# Nanobody contacts on a DUF4864 protein

The surface covered by this nanobody combined helices bearing hydrophobic and small polar side chains with neighbouring strands bearing charged and hydrophobic ones. It belonged to a DUF4864 domain-containing protein from Rhodobacterales. Every structure described here, like every gain, loss or neutral result, was computed rather than measured.

Target sequence: MKKILAAFLIIMLSTASVSSNETEYQKVIRSQIEAFSNDDMETAFEFASPSIKSIFGNYIRFGSMVRQGYPMVFRQKNLTFKETKSKNSVAFQNVLIEDLSGDLHLLRYRLILLKGSWKIAGVEFLRTEIMAI

Starting nanobody: QVQLQESGGGSVQAGGSLKLSCAASGRIRSIFLMGWFRQAPGQDREFVATILYNGGALYADSVKGRFTISRDNAKNTGYLQMNSLKPEDTAVYYCAALVWTDDDDGDYTPYWGQGTQVTVSS

Residues are numbered sequentially along each chain, not by an antibody scheme. Each step was made on the baseline, meaning the best design up to that point, and compared with it.

## Contacts across the three binding loops

Step 1 made the substitution D107->F in CDR3, and the variant was predicted to bind less strongly than the baseline. Binder D107 had hydrogen-bonded to target S49 and S51, including the S51 backbone, and rested against S51 and I112. Phenylalanine could not be placed with confidence. Its ring cannot accept hydrogen bonds as a carboxylate does, which may explain the loss. D107 stayed.

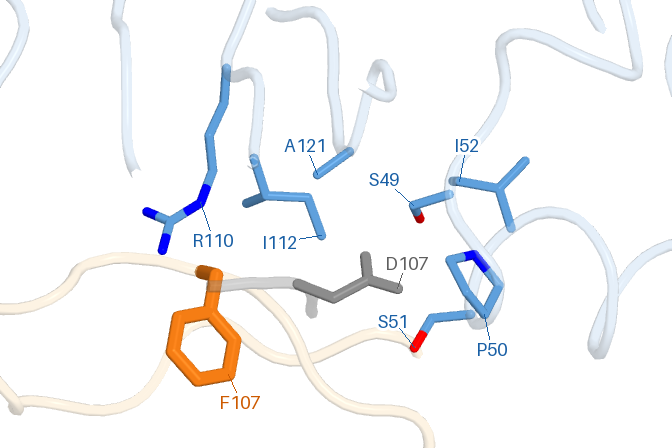
D107->F laid onto the earlier pose, with the old side chain gray, the new one orange and target residues, including S49, S51 and I112, blue. Each close-up shows one of several predicted models, with close polar atoms joined by dashes; only those that persist from model to model count as bonds in the text.

Step 2 was N54->Y in CDR2, and the predicted grip on the target loosened. Binder N54 had touched target F125. Tyrosine lay against E124 and F125 and hydrogen-bonded to the F125 backbone, but the adjacent binder Y53 lost its own hold on E124 and that backbone. The new ring apparently just took over its neighbour's role, and it was not kept.

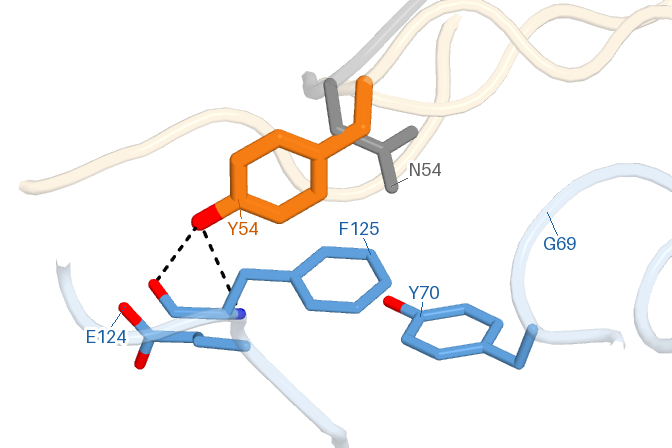
N54->Y beside target G69, Y70, E124 and F125.

When F32->V was introduced into CDR1 in step 3, modelled binding weakened. Binder F32 had leaned on target I52, whereas the valine variant had no reliable pose. A short, branched side chain may have been unable to reach this hydrophobic surface. The baseline did not change.

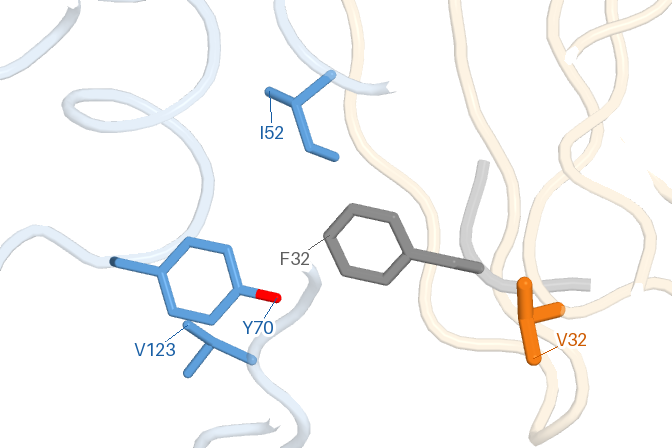
F32->V with target I52, Y70 and V123.

In step 4, D107->M made for a worse predicted binder and was dropped. As with phenylalanine, the placement was uncertain. Since a flexible nonpolar chain also failed to replace aspartate, the likely problem was the missing polar partner for target S49 and S51.

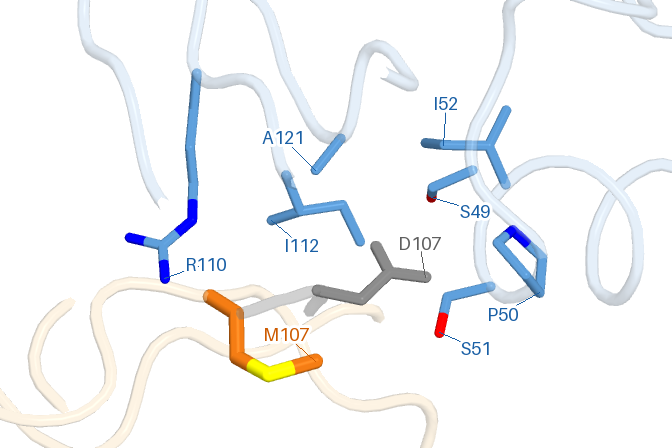
D107->M overlaid on the earlier pose, near target S49, S51 and I112.

## CDR2 and the surface around target Y70 and F125

Step 5, L52->D, gave a variant expected to come out about level with the baseline. Binder L52 had sat against target M65 and Y70. Aspartate instead lay against target E124, a like charge, and the pose shifted. Binder L33 left target I55 and F56, binder F32 moved from target I52 to G122, and binder F37 gained target F56, while binder R45 approached the similarly charged target R61. These contacts did not readily explain the neutral result. L52 was retained.

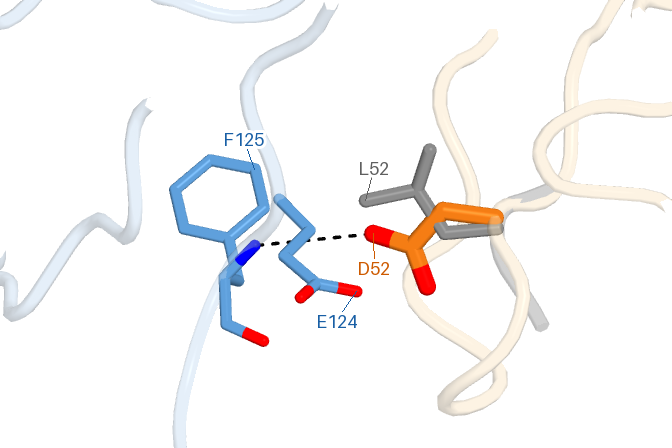
L52->D near target E124 and F125, with the old binder laid onto the new pose.

Step 6 assessed N54->H, and this variant was predicted to bind far more strongly than the baseline. Where asparagine had reached only target F125, histidine also met G69 and Y70 and hydrogen-bonded to Y70. A compact ring with polar nitrogens seemed well suited to bridging these aromatic residues. Elsewhere, binder F32 gained target G122, while binder D107 lost its bonds to target S49 and the S51 backbone, along with its packing against S51. This design became the baseline.

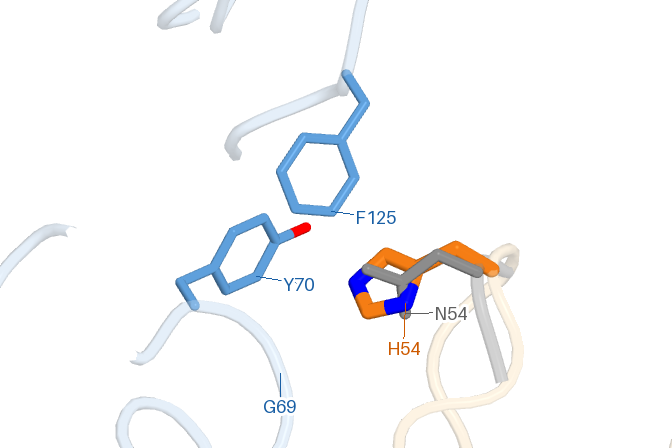
N54->H among target G69, Y70 and F125.

With Y53->F in step 7, the computed grip slackened. Binder Y53 had lain against target E124 and bonded to the F125 backbone, but phenylalanine made no lasting contact. Binder H54 also lost its bond to target Y70, although binder D107 recovered its earlier serine contacts. The missing hydroxyl had probably anchored this part of the loop, and Y53 remained.

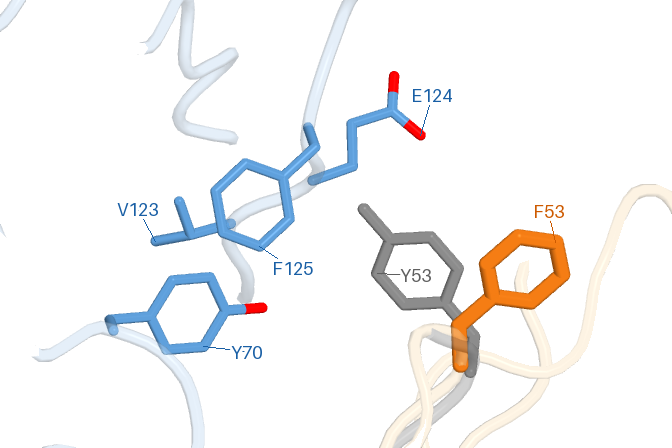
Y53->F with target Y70, V123, E124 and F125.

When step 8 put H54->I into the baseline, predicted binding was greatly weakened. Isoleucine still touched target G69 and F125 but neither touched nor bonded to Y70. No other contact changed, suggesting that hydrophobic bulk could not replace the link to Y70. H54 was kept.

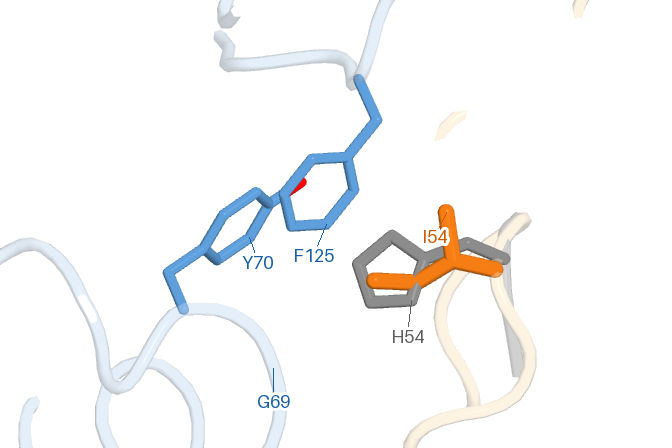
H54->I beside target G69, Y70 and F125.

## CDR3 and CDR2 along the target strands

In step 9, W100->L in CDR3 made for a better predicted binder. Leucine lay against target R110, as tryptophan had, and binder D107 regained its hydrogen bond to target S49. The smaller side chain may have let the loop settle while still covering part of the arginine, though the contacts offered only a partial explanation. L100 joined H54 in the baseline.

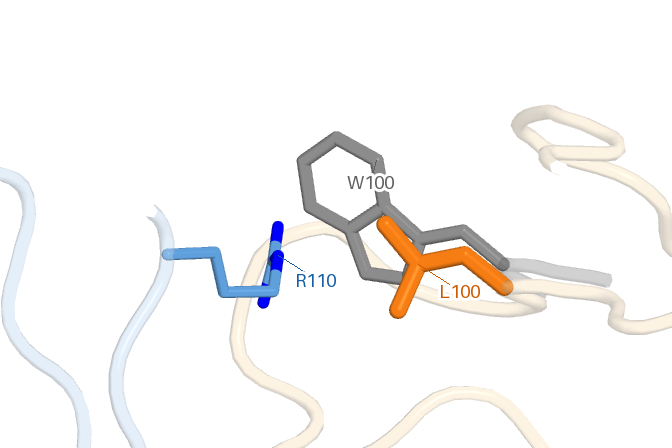
W100->L next to target R110.

Step 10, H54->V, was expected to fall far behind the baseline. Valine kept only target F125, giving up G69 and Y70. Binder Y53 lost target E124 and the F125 backbone, and binder F32 lost target I52. A new bond from the binder D103 backbone to target R110 evidently did not compensate. Like isoleucine, valine offered Y70 no polar partner, and it was discarded.

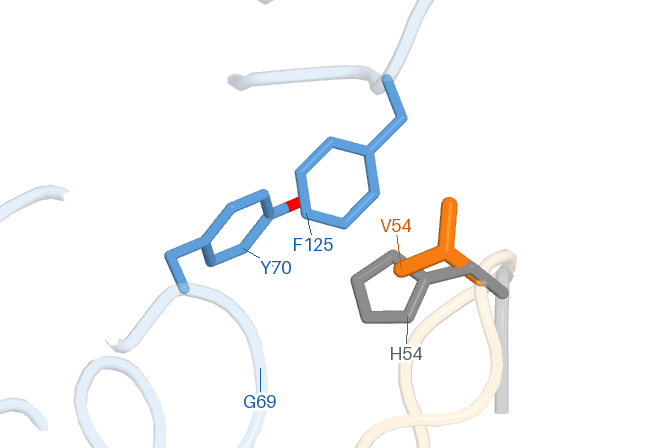
H54->V with target G69, Y70 and F125.

## The helical face around target I52 and I55

Step 11 assessed P110->H in CDR3, and the variant was modelled to bind about as strongly as the baseline. Binder P110 had only grazed target S51, S54 and I55. Histidine settled against S54 and I55 and hydrogen-bonded to S54, while binder F32 picked up target V123. The contacts did not reveal why these additions brought no benefit. Proline stayed.

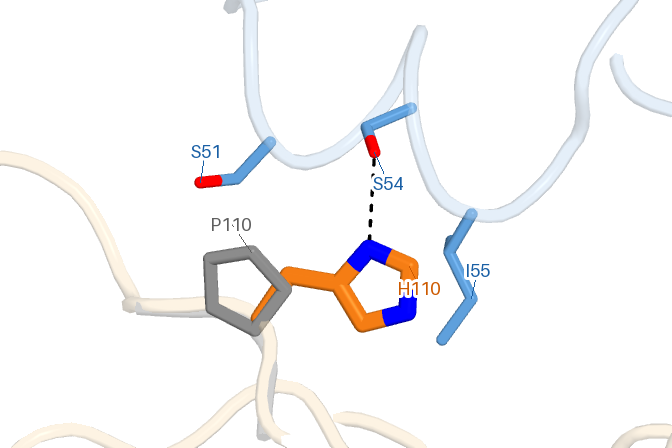
Binder P110->H beside target S51, S54 and I55.

With L98->T in step 12, the predicted grip loosened sharply. Binder L98, in CDR3, had covered target S51, I52 and I55, but threonine reached only I55. Binder F32 gained target V123, yet the bonds from binder H54 to target Y70 and from the binder Y108 backbone to target S51 disappeared. A smaller, more polar residue probably underfilled this largely hydrophobic site. It was not carried forward.

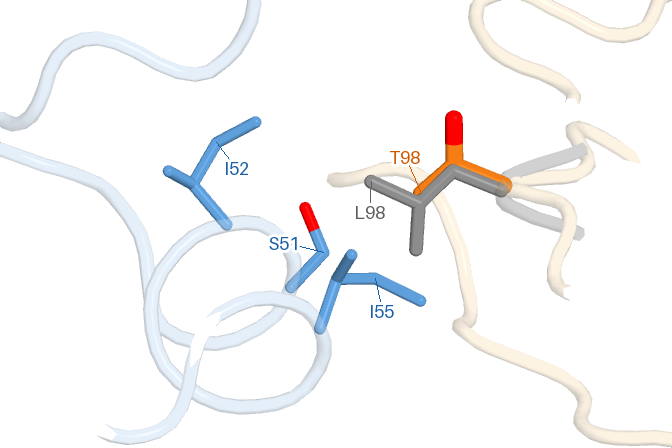
L98->T facing target S51, I52 and I55.

When F32->W was introduced in step 13, computed binding was left essentially unchanged. Tryptophan preserved the contacts with target I52 and G122, reached Y70, and hydrogen-bonded to Y70 and the V123 backbone. Binder L33 lost target I55, perhaps offsetting those gains. Taken with the valine result, this suggested that the site suited a large aromatic side chain. The baseline kept F32.

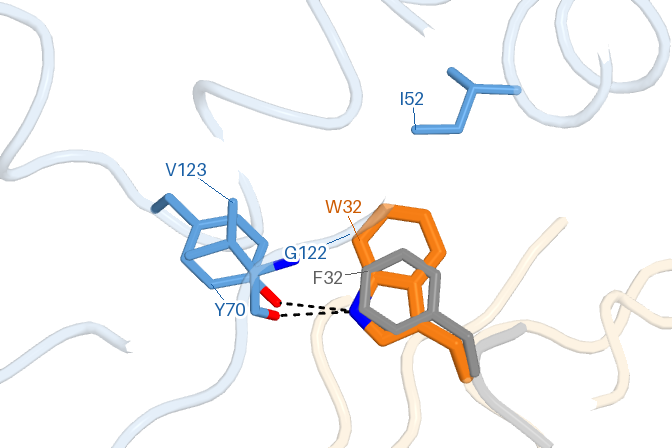
F32->W among target I52, Y70, G122 and V123.

In step 14, L98->I made for a much worse predicted binder. Isoleucine touched target S51, I52 and I55 just as leucine had, so the local contacts did not explain the drop. Farther away, binder Y53 lost target E124 and F125, and binder H54 lost its bond to target Y70. Target E124 instead formed a salt bridge with binder R29 and a hydrogen bond with binder S30, and R29 came near the like charge of target R108. Isoleucine and threonine both branch close to the backbone, which may have altered how the binder sat. L98 remained.

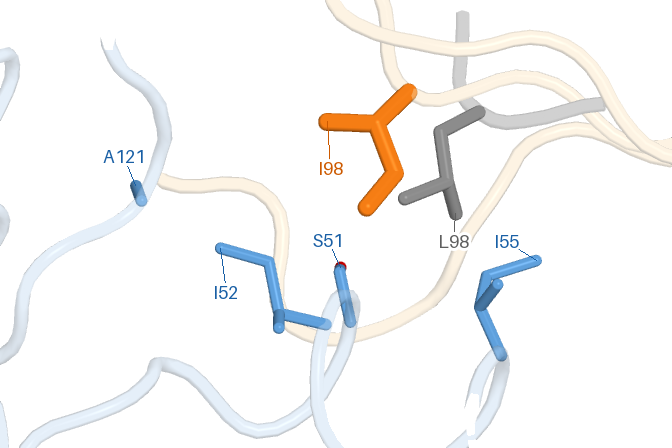
L98->I with target S51, I52, I55 and A121.

## CDR2 between target M65 and F125

Step 15, L58->M, was expected to trail the baseline by a wide margin. Binder L58 had rested on target R61, S64 and M65. Methionine exchanged R61 for Q68, and binder H54 lost target G69 and Y70, including the hydrogen bond, although binder Y108 gained target A121. The longer chain may have nudged CDR2 out of position. Leucine was retained.

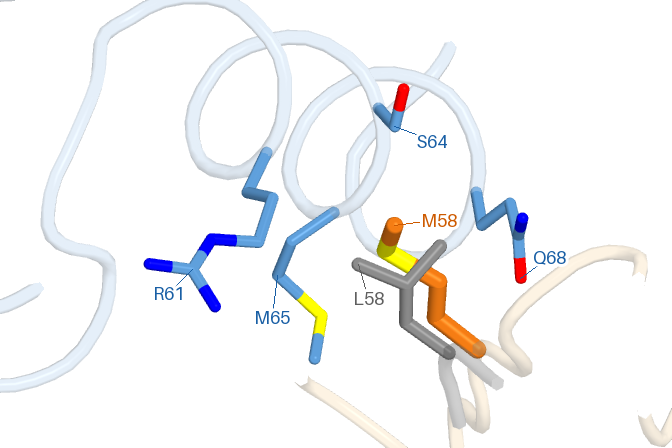
L58->M along target R61, S64, M65 and Q68.

Step 16 assessed H54->Y, and the variant was predicted to bind far less strongly than the baseline. Tyrosine gave up target G69 and Y70, lay against E124 and F125, and bonded to the F125 backbone. As in step 2, binder Y53 lost its corresponding contacts, suggesting that the adjacent tyrosines competed for one site. Binder Y108 gained target A121, but the substitution was not adopted.

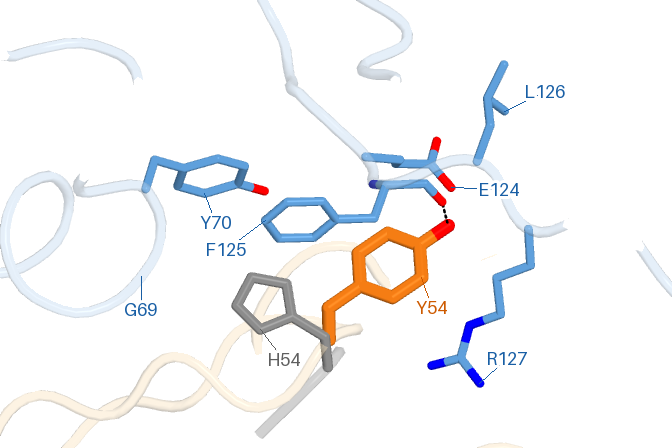
H54->Y near target G69, Y70, E124 and F125.

## The interface as a whole

The best design carried N54->H/W100->L. It had a confidently modelled interface and was predicted to bind far better than the starting nanobody.

Final nanobody: QVQLQESGGGSVQAGGSLKLSCAASGRIRSIFLMGWFRQAPGQDREFVATILYHGGALYADSVKGRFTISRDNAKNTGYLQMNSLKPEDTAVYYCAALVLTDDDDGDYTPYWGQGTQVTVSS

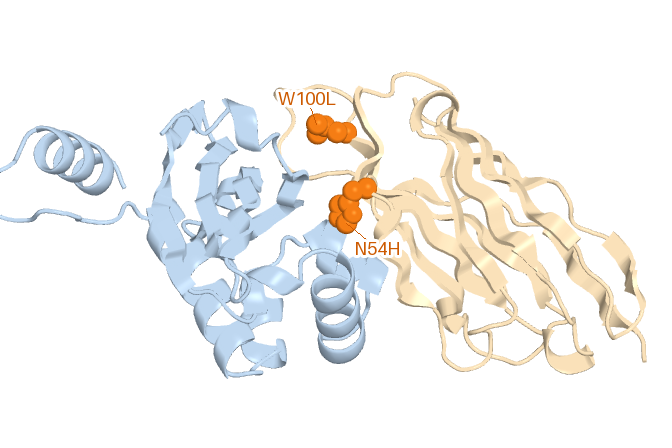
The whole final complex, with the target pale blue, the binder pale orange and the side chains from N54->H/W100->L as orange spheres.

In CDR2, the predictions favored histidine at binder position 54 to link target G69, Y70 and F125, tyrosine at 53 to hold the target F125 backbone, and leucine at 58 against target R61, S64 and M65. In CDR3, they favored leucine at 98 over target I52 and I55, leucine rather than tryptophan at 100 beside target R110, and aspartate at 107 for target S49 and S51. Binder position 32 accepted either phenylalanine or tryptophan.

The predictions argued against nonpolar replacements for binder D107, valine at 32, removal of the Y53 hydroxyl, and aliphatic residues or tyrosine at 54. Even conservative substitutions at 58 and 98 were costly, and each coincided with loss of the bond between binder H54 and target Y70. Preserving that arrangement appeared to matter more than adding contacts elsewhere.